The binder covers a patch of a Streptomyces DUF4240 domain-containing protein formed by two helical stretches and the loop between them. The helices present alanine, leucine and tryptophan side chains with charged residues nearby, while the loop offers arginine, proline and backbone groups available for hydrogen bonding. All structures described here are models, and every effect on binding is predicted from them rather than measured.

The target sequence is MGPDHIPDWFWEVLKATRPRLSALELWLESQPREVLEAFALAYESAADSLADFSEGVSVDGDVWSEDSTEDLCMWVVGQGCGLWSSVIAGEVQLEEAAQMYLGRARLLPDCVVPWDEDVSNPEHRGYQSPWTIVQGIYRTRFAEELHERFGVPEEVARPGR

The starting design, a minibinder of 68 residues, is SKSPKEIVLEAILAFIEKIRFDPDFDKLLPQAINLKIALAEDEVSPEEALEQLNEIIKEYERQDKARN

Here is the predicted structure of the unmutated complex.
Amino acid sequence: MGPDHIPDWFWEVLKATRPRLSALELWLESQPREVLEAFALAYESAADSLADFSEGVSVDGDVWSEDSTEDLCMWVVGQGCGLWSSVIAGEVQLEEAAQMYLGRARLLPDCVVPWDEDVSNPEHRGYQSPWTIVQGIYRTRFAEELHERFGVPEEVARPGR
Amino acid sequence: SKSPKEIVLEAILAFIEKIRFDPDFDKLLPQAINLKIALAEDEVSPEEALEQLNEIIKEYERQDKARN
Repeated sequence: MGPDHIPDWFWEVLKATRPRLSALELWLESQPREVLEAFALAYESAADSLADFSEGVSVDGDVWSEDSTEDLCMWVVGQGCGLWSSVIAGEVQLEEAAQMYLGRARLLPDCVVPWDEDVSNPEHRGYQSPWTIVQGIYRTRFAEELHERFGVPEEVARPGR
Repeated sequence: SKSPKEIVLEAILAFIEKIRFDPDFDKLLPQAINLKIALAEDEVSPEEALEQLNEIIKEYERQDKARN
């Protein structure tokens, strides 16, 4: 599925729950397996559209690792459609987003609000972002890692069906 | 002028905004989110969505009164 197929409900869930990770946690916990997989797939697809992680983002003359570049892109997705689409359109450079991520930008776009990382389920303590919380919920409920499921979606599920 | 769908979407969004920062209503928040998505994707009519929103609001008012 290409970047232009990120479902609207994905962005709406992030918007409705931010900045409270426990609110997102509760919504994800209420969803069937197929919706968790669709959420994770949408998240990953949106992040993949931002950069080739193997080429590394250059920040203040330092080229970041593939893993750190991926972490940045996952953070951008978690801020919601506004920041994500600004980076896609080239209105915000990925290097500028990195400065926001590092906490160095004092003039943030209105759409940037850090997640509070406070989860209510003790089994999910230690998951600190929308990306990591869905991973943790899936592992807890199904005793399986999401990466073992990627590449085999029969149909993109919708929440509340 | 705004369509009935747009009016009800705005009402659901306003209710979500009202409760989303208050942990006491966290069991209502997923219901409101799912309702907004269902209306946005035309899975329910605007009239049906408003009826469901009103039921969620009634439960909100019951819980709000019980805690005060």

At the outset, the binder's first helix places I16 and R20 against target A16, and the following loop lays F21 on target P19. The second helix pairs D26 with target R20 and K36 with target E12, and gathers P30, I33 and N34 around target W27. Each variant is made from, and compared with, the best design so far, called the parent.

The variant I16->V + R20->M is predicted to bind much worse. Both mutations lie in the first helix, where valine still rests on target A16. Methionine meets target T17 but gives up the arginine's contact with A16 and its hydrogen bond to the backbone of target R18. That missing bond is a plausible cause, although the two mutations are not separated.

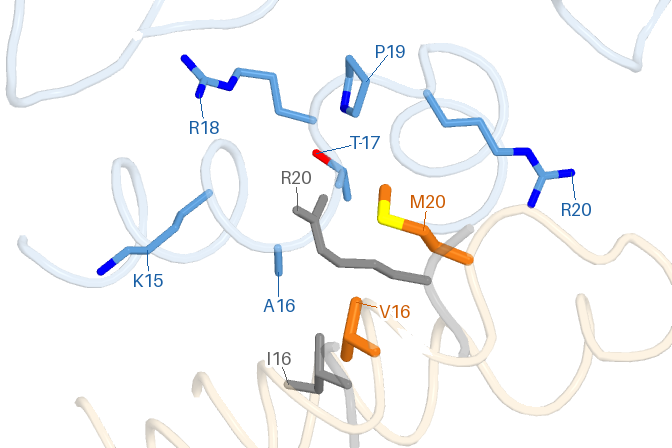
I16->V + R20->M beside target K15 through R20, with old side chains in gray, new ones in orange and target residues in blue. Here and below, any dashes link polar atoms that lie close in one sampled model; a bond that most other predictions lack is treated as absent in the text.

In the second helix, I33->M is predicted to be neutral. Methionine keeps the isoleucine's contacts with target A16 and W27 and also reaches V13 and T17, while binder I37 loses touch with target P159. The site appears to accept either hydrophobic side chain without rewarding the longer reach, and I33 stays.

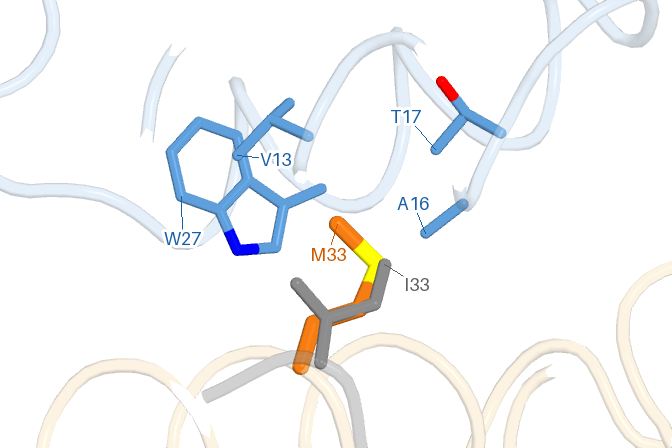
I33->M with target V13, A16, T17 and W27.

L29->Q, one turn earlier, is expected to hurt greatly. The leucine only grazes target A16 and A23, yet with glutamine the binder cannot be placed on the target with confidence. Such light contacts do not explain the loss; perhaps leucine supports the binder's own helix packing, or a polar amide is poorly suited to this nonpolar surface.

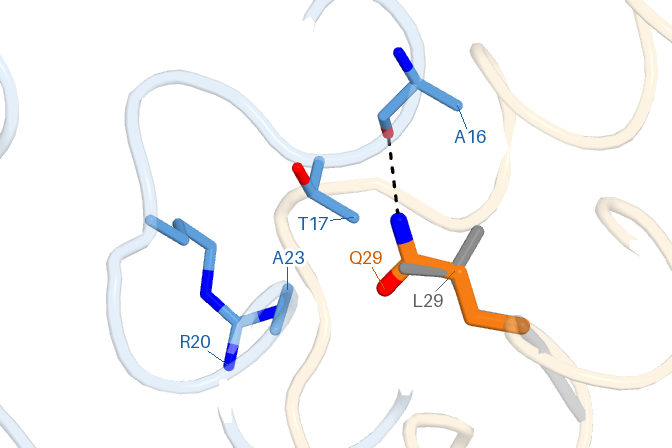
L29->Q with target A16, T17, R20 and A23.

L13->Q + P23->G is predicted to be beneficial. In the first helix, glutamine brushes target E12 and K15, where leucine had no stable contact. In the loop, glycine retains only a trace of the proline's packing on target R20. A polar residue may suit the charged neighbors, or glycine may relax the loop, but neither mutation can be credited alone. Both pass into the new parent.

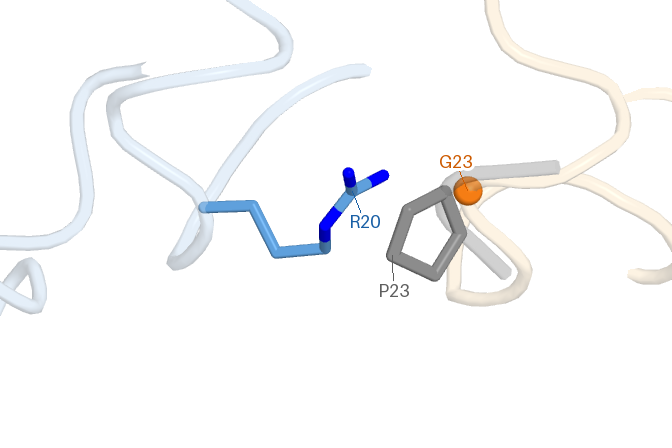
P23->G beside target R20.

The loop variant F21->E + D22->W is predicted to bind worse. The parent's F21 lies on target P19 and its D22 skims target R20, whereas neither replacement holds a contact and the binder adopts a different pose. Losing the aromatic ring against proline may contribute, but so may the bulk added next to it.

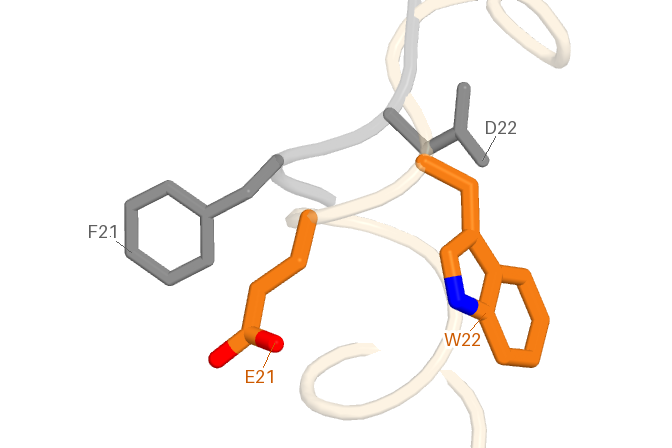
F21->E + D22->W, with the old binder superimposed on the new pose and no target residue near enough to draw.

In the second helix, E41->V is predicted to be strongly deleterious. The glutamate, paired with target R158 in the starting model, makes only glancing contact with target W9 in this parent. The valine variant has no reliable binding pose. The contacts leave this unexplained, although valine both removes a charge and favors helices less.

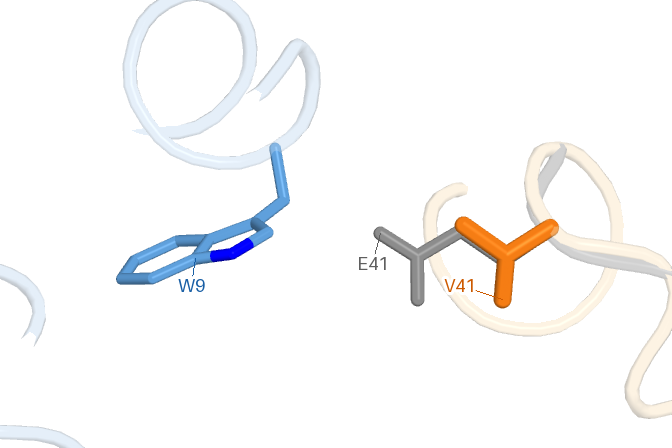
E41->V near target W9, with the variant superimposed on the parent's pose.

With P30->E, the design is predicted to bind far worse. Proline in the second helix sits against target L26 and W27, and glutamate exchanges that packing for a hydrogen bond to target S30. The bond probably cannot repay the cost of bringing a longer, charged side chain to a hydrophobic patch.

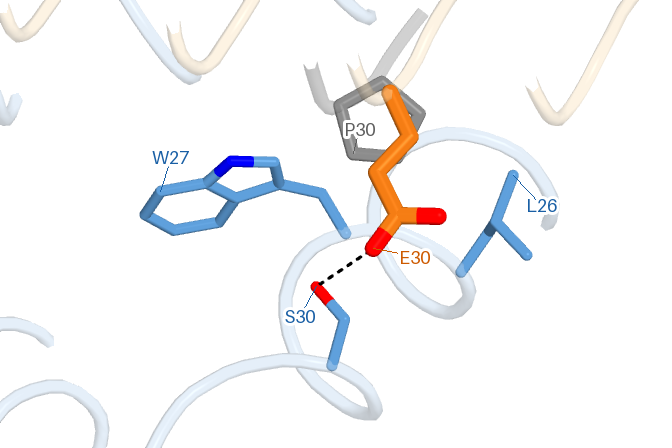
P30->E with target L26, W27 and S30.

The loop mutation D22->I is expected to hurt substantially. Aspartate lightly touches target R20, isoleucine makes no lasting contact, and the backbone hydrogen bond between binder R20 and target R20 disappears. Aspartate often stabilizes turns, so its role may be to hold the neighboring backbone in position.

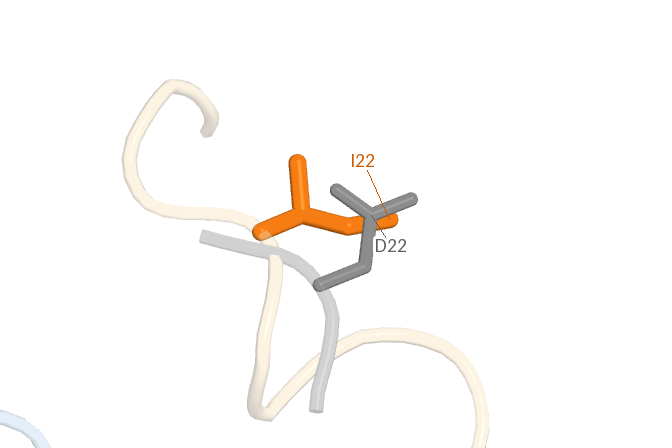
D22->I, with no target residue close enough to show.

E43->K, a charge reversal in the loop after the second helix, is expected to help. Although E43 pairs with target R158 and R161 in the starting model, it has no persistent contact in the parent, and neither does the lysine. Elsewhere, binder R20 settles onto target A16, and binder K36 is no longer close to the like charge of target K15. The benefit therefore seems indirect. This variant becomes the parent.

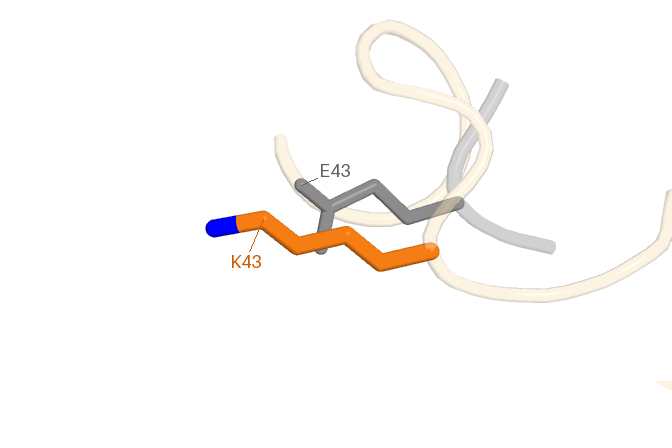
E43->K, with no target residue within drawing distance.

Q13->K + R20->Y, in the first helix, is predicted to be highly deleterious. Lysine loses the glutamine's faint contacts with target E12 and K15. The parent's arginine hydrogen-bonds to the target backbone at K15 and R18, while tyrosine bonds to it at T17, R18 and R20 and packs against target T17, R20 and A23. Meanwhile, binder I16 leaves target A16 and binder F21 leaves target P19. Tyrosine may gain its contacts at its neighbors' expense, though the lysine could share responsibility.

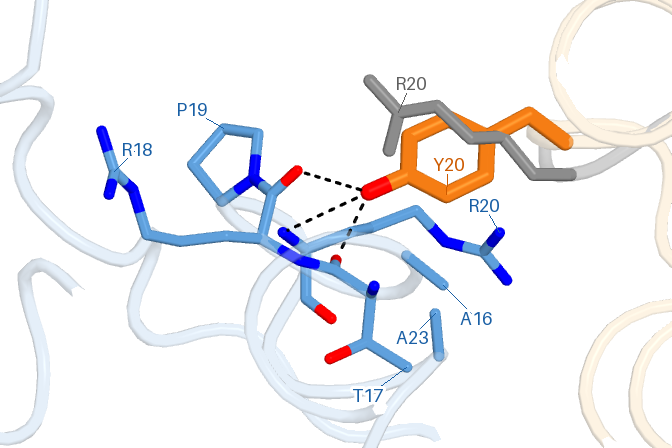
R20->Y with target A16 through R20 and A23, the old binder overlaid on the new pose.

K36->A is predicted to leave binding about the same. Alanine removes the second helix's salt bridge and packing with target E12 and supplies nothing in their place. A surface ion pair competes with water, which may explain why this one seems dispensable. The parent keeps K36.

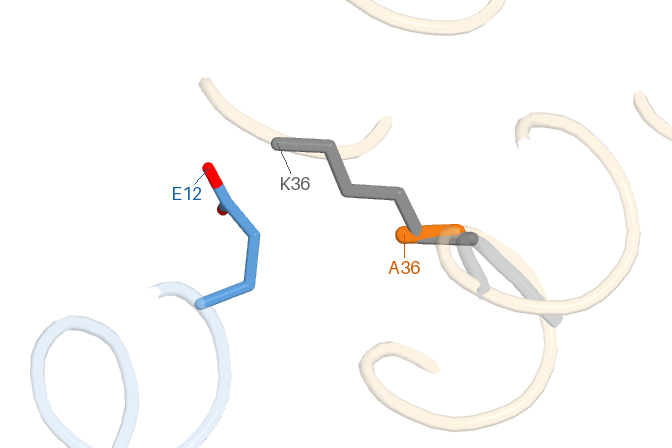
K36->A opposite target E12.

The single mutation R20->H is predicted to bind much worse than its parent. Histidine leans on target R20 but makes none of the arginine's hydrogen bonds. The salt bridge from binder D26 to target R20 also goes, as does the packing of binder F21 on target P19 and binder P30 on target W27. The shorter ring apparently cannot reach the backbone groups that arginine uses to anchor this region.

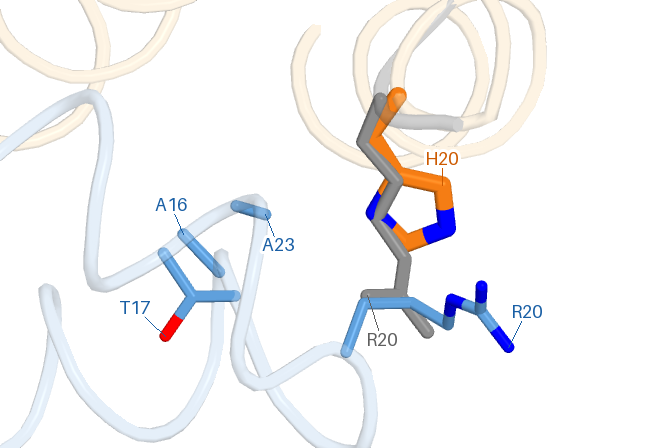
R20->H with target A16, T17, R20 and A23, the old binder overlaid on the new pose.

At the same position, R20->E is expected to hurt severely. Glutamate forms a salt bridge with target R20, but binder D26 loses its own, the pose shifts, and binder F21 and P30 come away from target P19 and L26, respectively. A carboxylate cannot donate hydrogen bonds to backbone carbonyls. Together with the methionine, tyrosine and histidine variants, this suggests that the site needs arginine's particular combination of reach and donor groups.

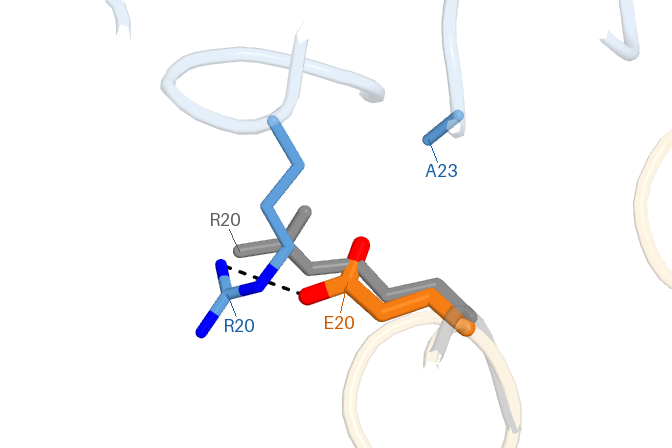
R20->E with target R20 and A23, the old binder overlaid on the new pose.

P30->S is predicted to bind far better. Serine only brushes target L26 and W27, against which proline was packed, and binder D26 gains contact with target A23. These modest changes hardly account for so large an effect. Serine restores a backbone amide hydrogen and may let the second helix seat more comfortably, without the length and charge of the glutamate tried here. The mutation is carried forward.

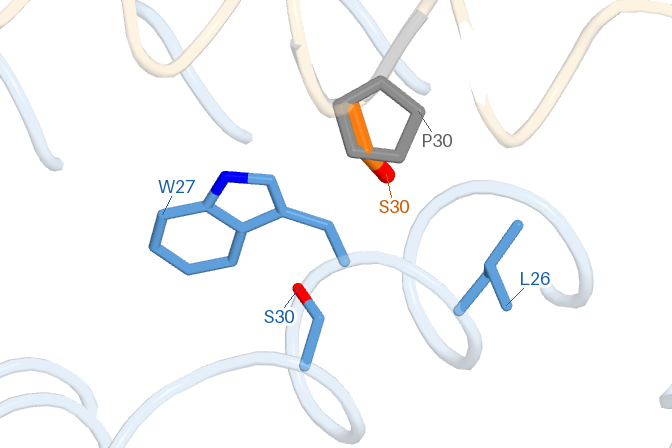
P30->S with target L26, W27 and S30.

The pair G23->P + S30->A is predicted to be neutral. The restored loop proline rests on target R20 and alanine on target W27, both firmer contacts than those of glycine and serine. Unless opposing effects cancel, neither the glycine's flexibility nor the serine's hydroxyl is essential. The parent is unchanged.

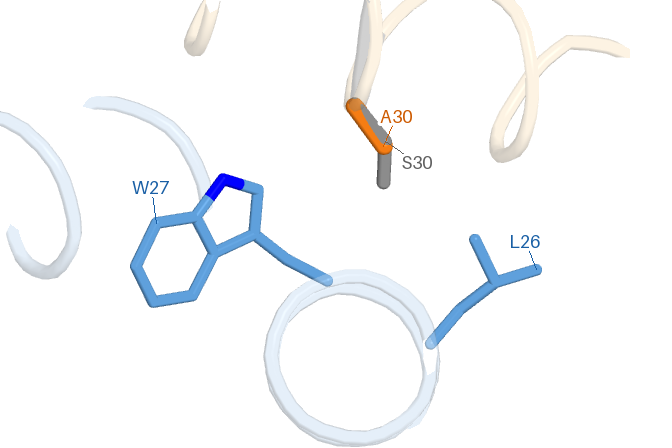
Binder S30->A with target L26 and W27.

In the second helix, D26->W + K36->N is predicted to be strongly deleterious. Tryptophan spreads over target R20, S22 and A23 but forfeits the aspartate's salt bridge to target R20, and the backbone hydrogen bond between the two chains' R20 residues is lost. Asparagine scarcely reaches target E12, the lysine's partner. Because K36->A is tolerated in an earlier parent, D26->W is the likelier cause, though it is not tested alone.

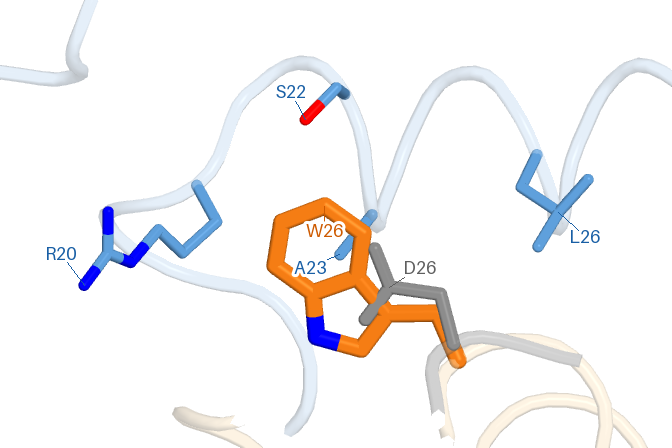
D26->W with target R20, S22, A23 and L26.

The best design overall carries L13->Q + P23->G + P30->S + E43->K. Its interface is modeled with confidence, and it is predicted to bind far better than the starting design.

Its sequence is SKSPKEIVLEAIQAFIEKIRFDGDFDKLLSQAINLKIALAEDKVSPEEALEQLNEIIKEYERQDKARN

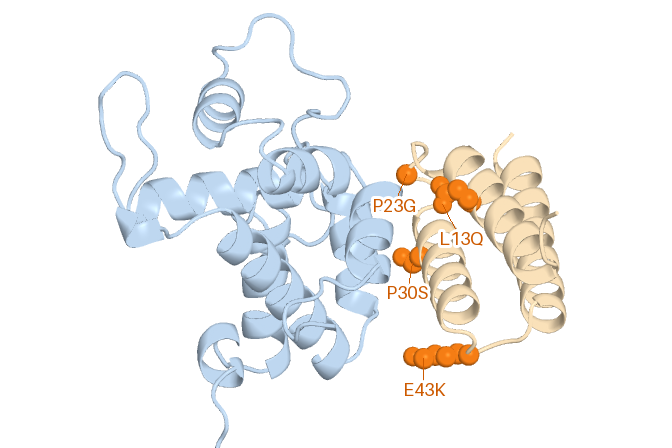
The final complex, with the target in pale blue, the binder in pale orange and side chains that differ from the start as orange spheres.

Against this target, the predictions favor an arginine at binder position 20 that hydrogen-bonds to the backbone of target K15 and R18, together with an aspartate at position 26 that pairs with target R20. Hydrophobic binder residues accompany these polar anchors: I16 on target A16, F21 on P19, isoleucine or methionine at position 33 on A16 and W27, and I37 on W9. Binder N34 adds hydrogen bonds to target W27 and Q31, although neither it nor I37 is tested by mutation. Position 30 fares best with a small residue other than proline, meaning serine or probably alanine, while the salt bridge from binder K36 appears optional.

The predictions also favor lysine over glutamate at binder position 43, and retaining binder D22, L29 and E41 despite their sparse contacts. They argue against replacing binder R20, placing a long acidic side chain beside target L26 and W27, or trading the polar anchors for aromatic bulk, even when the larger residue touches more of the target.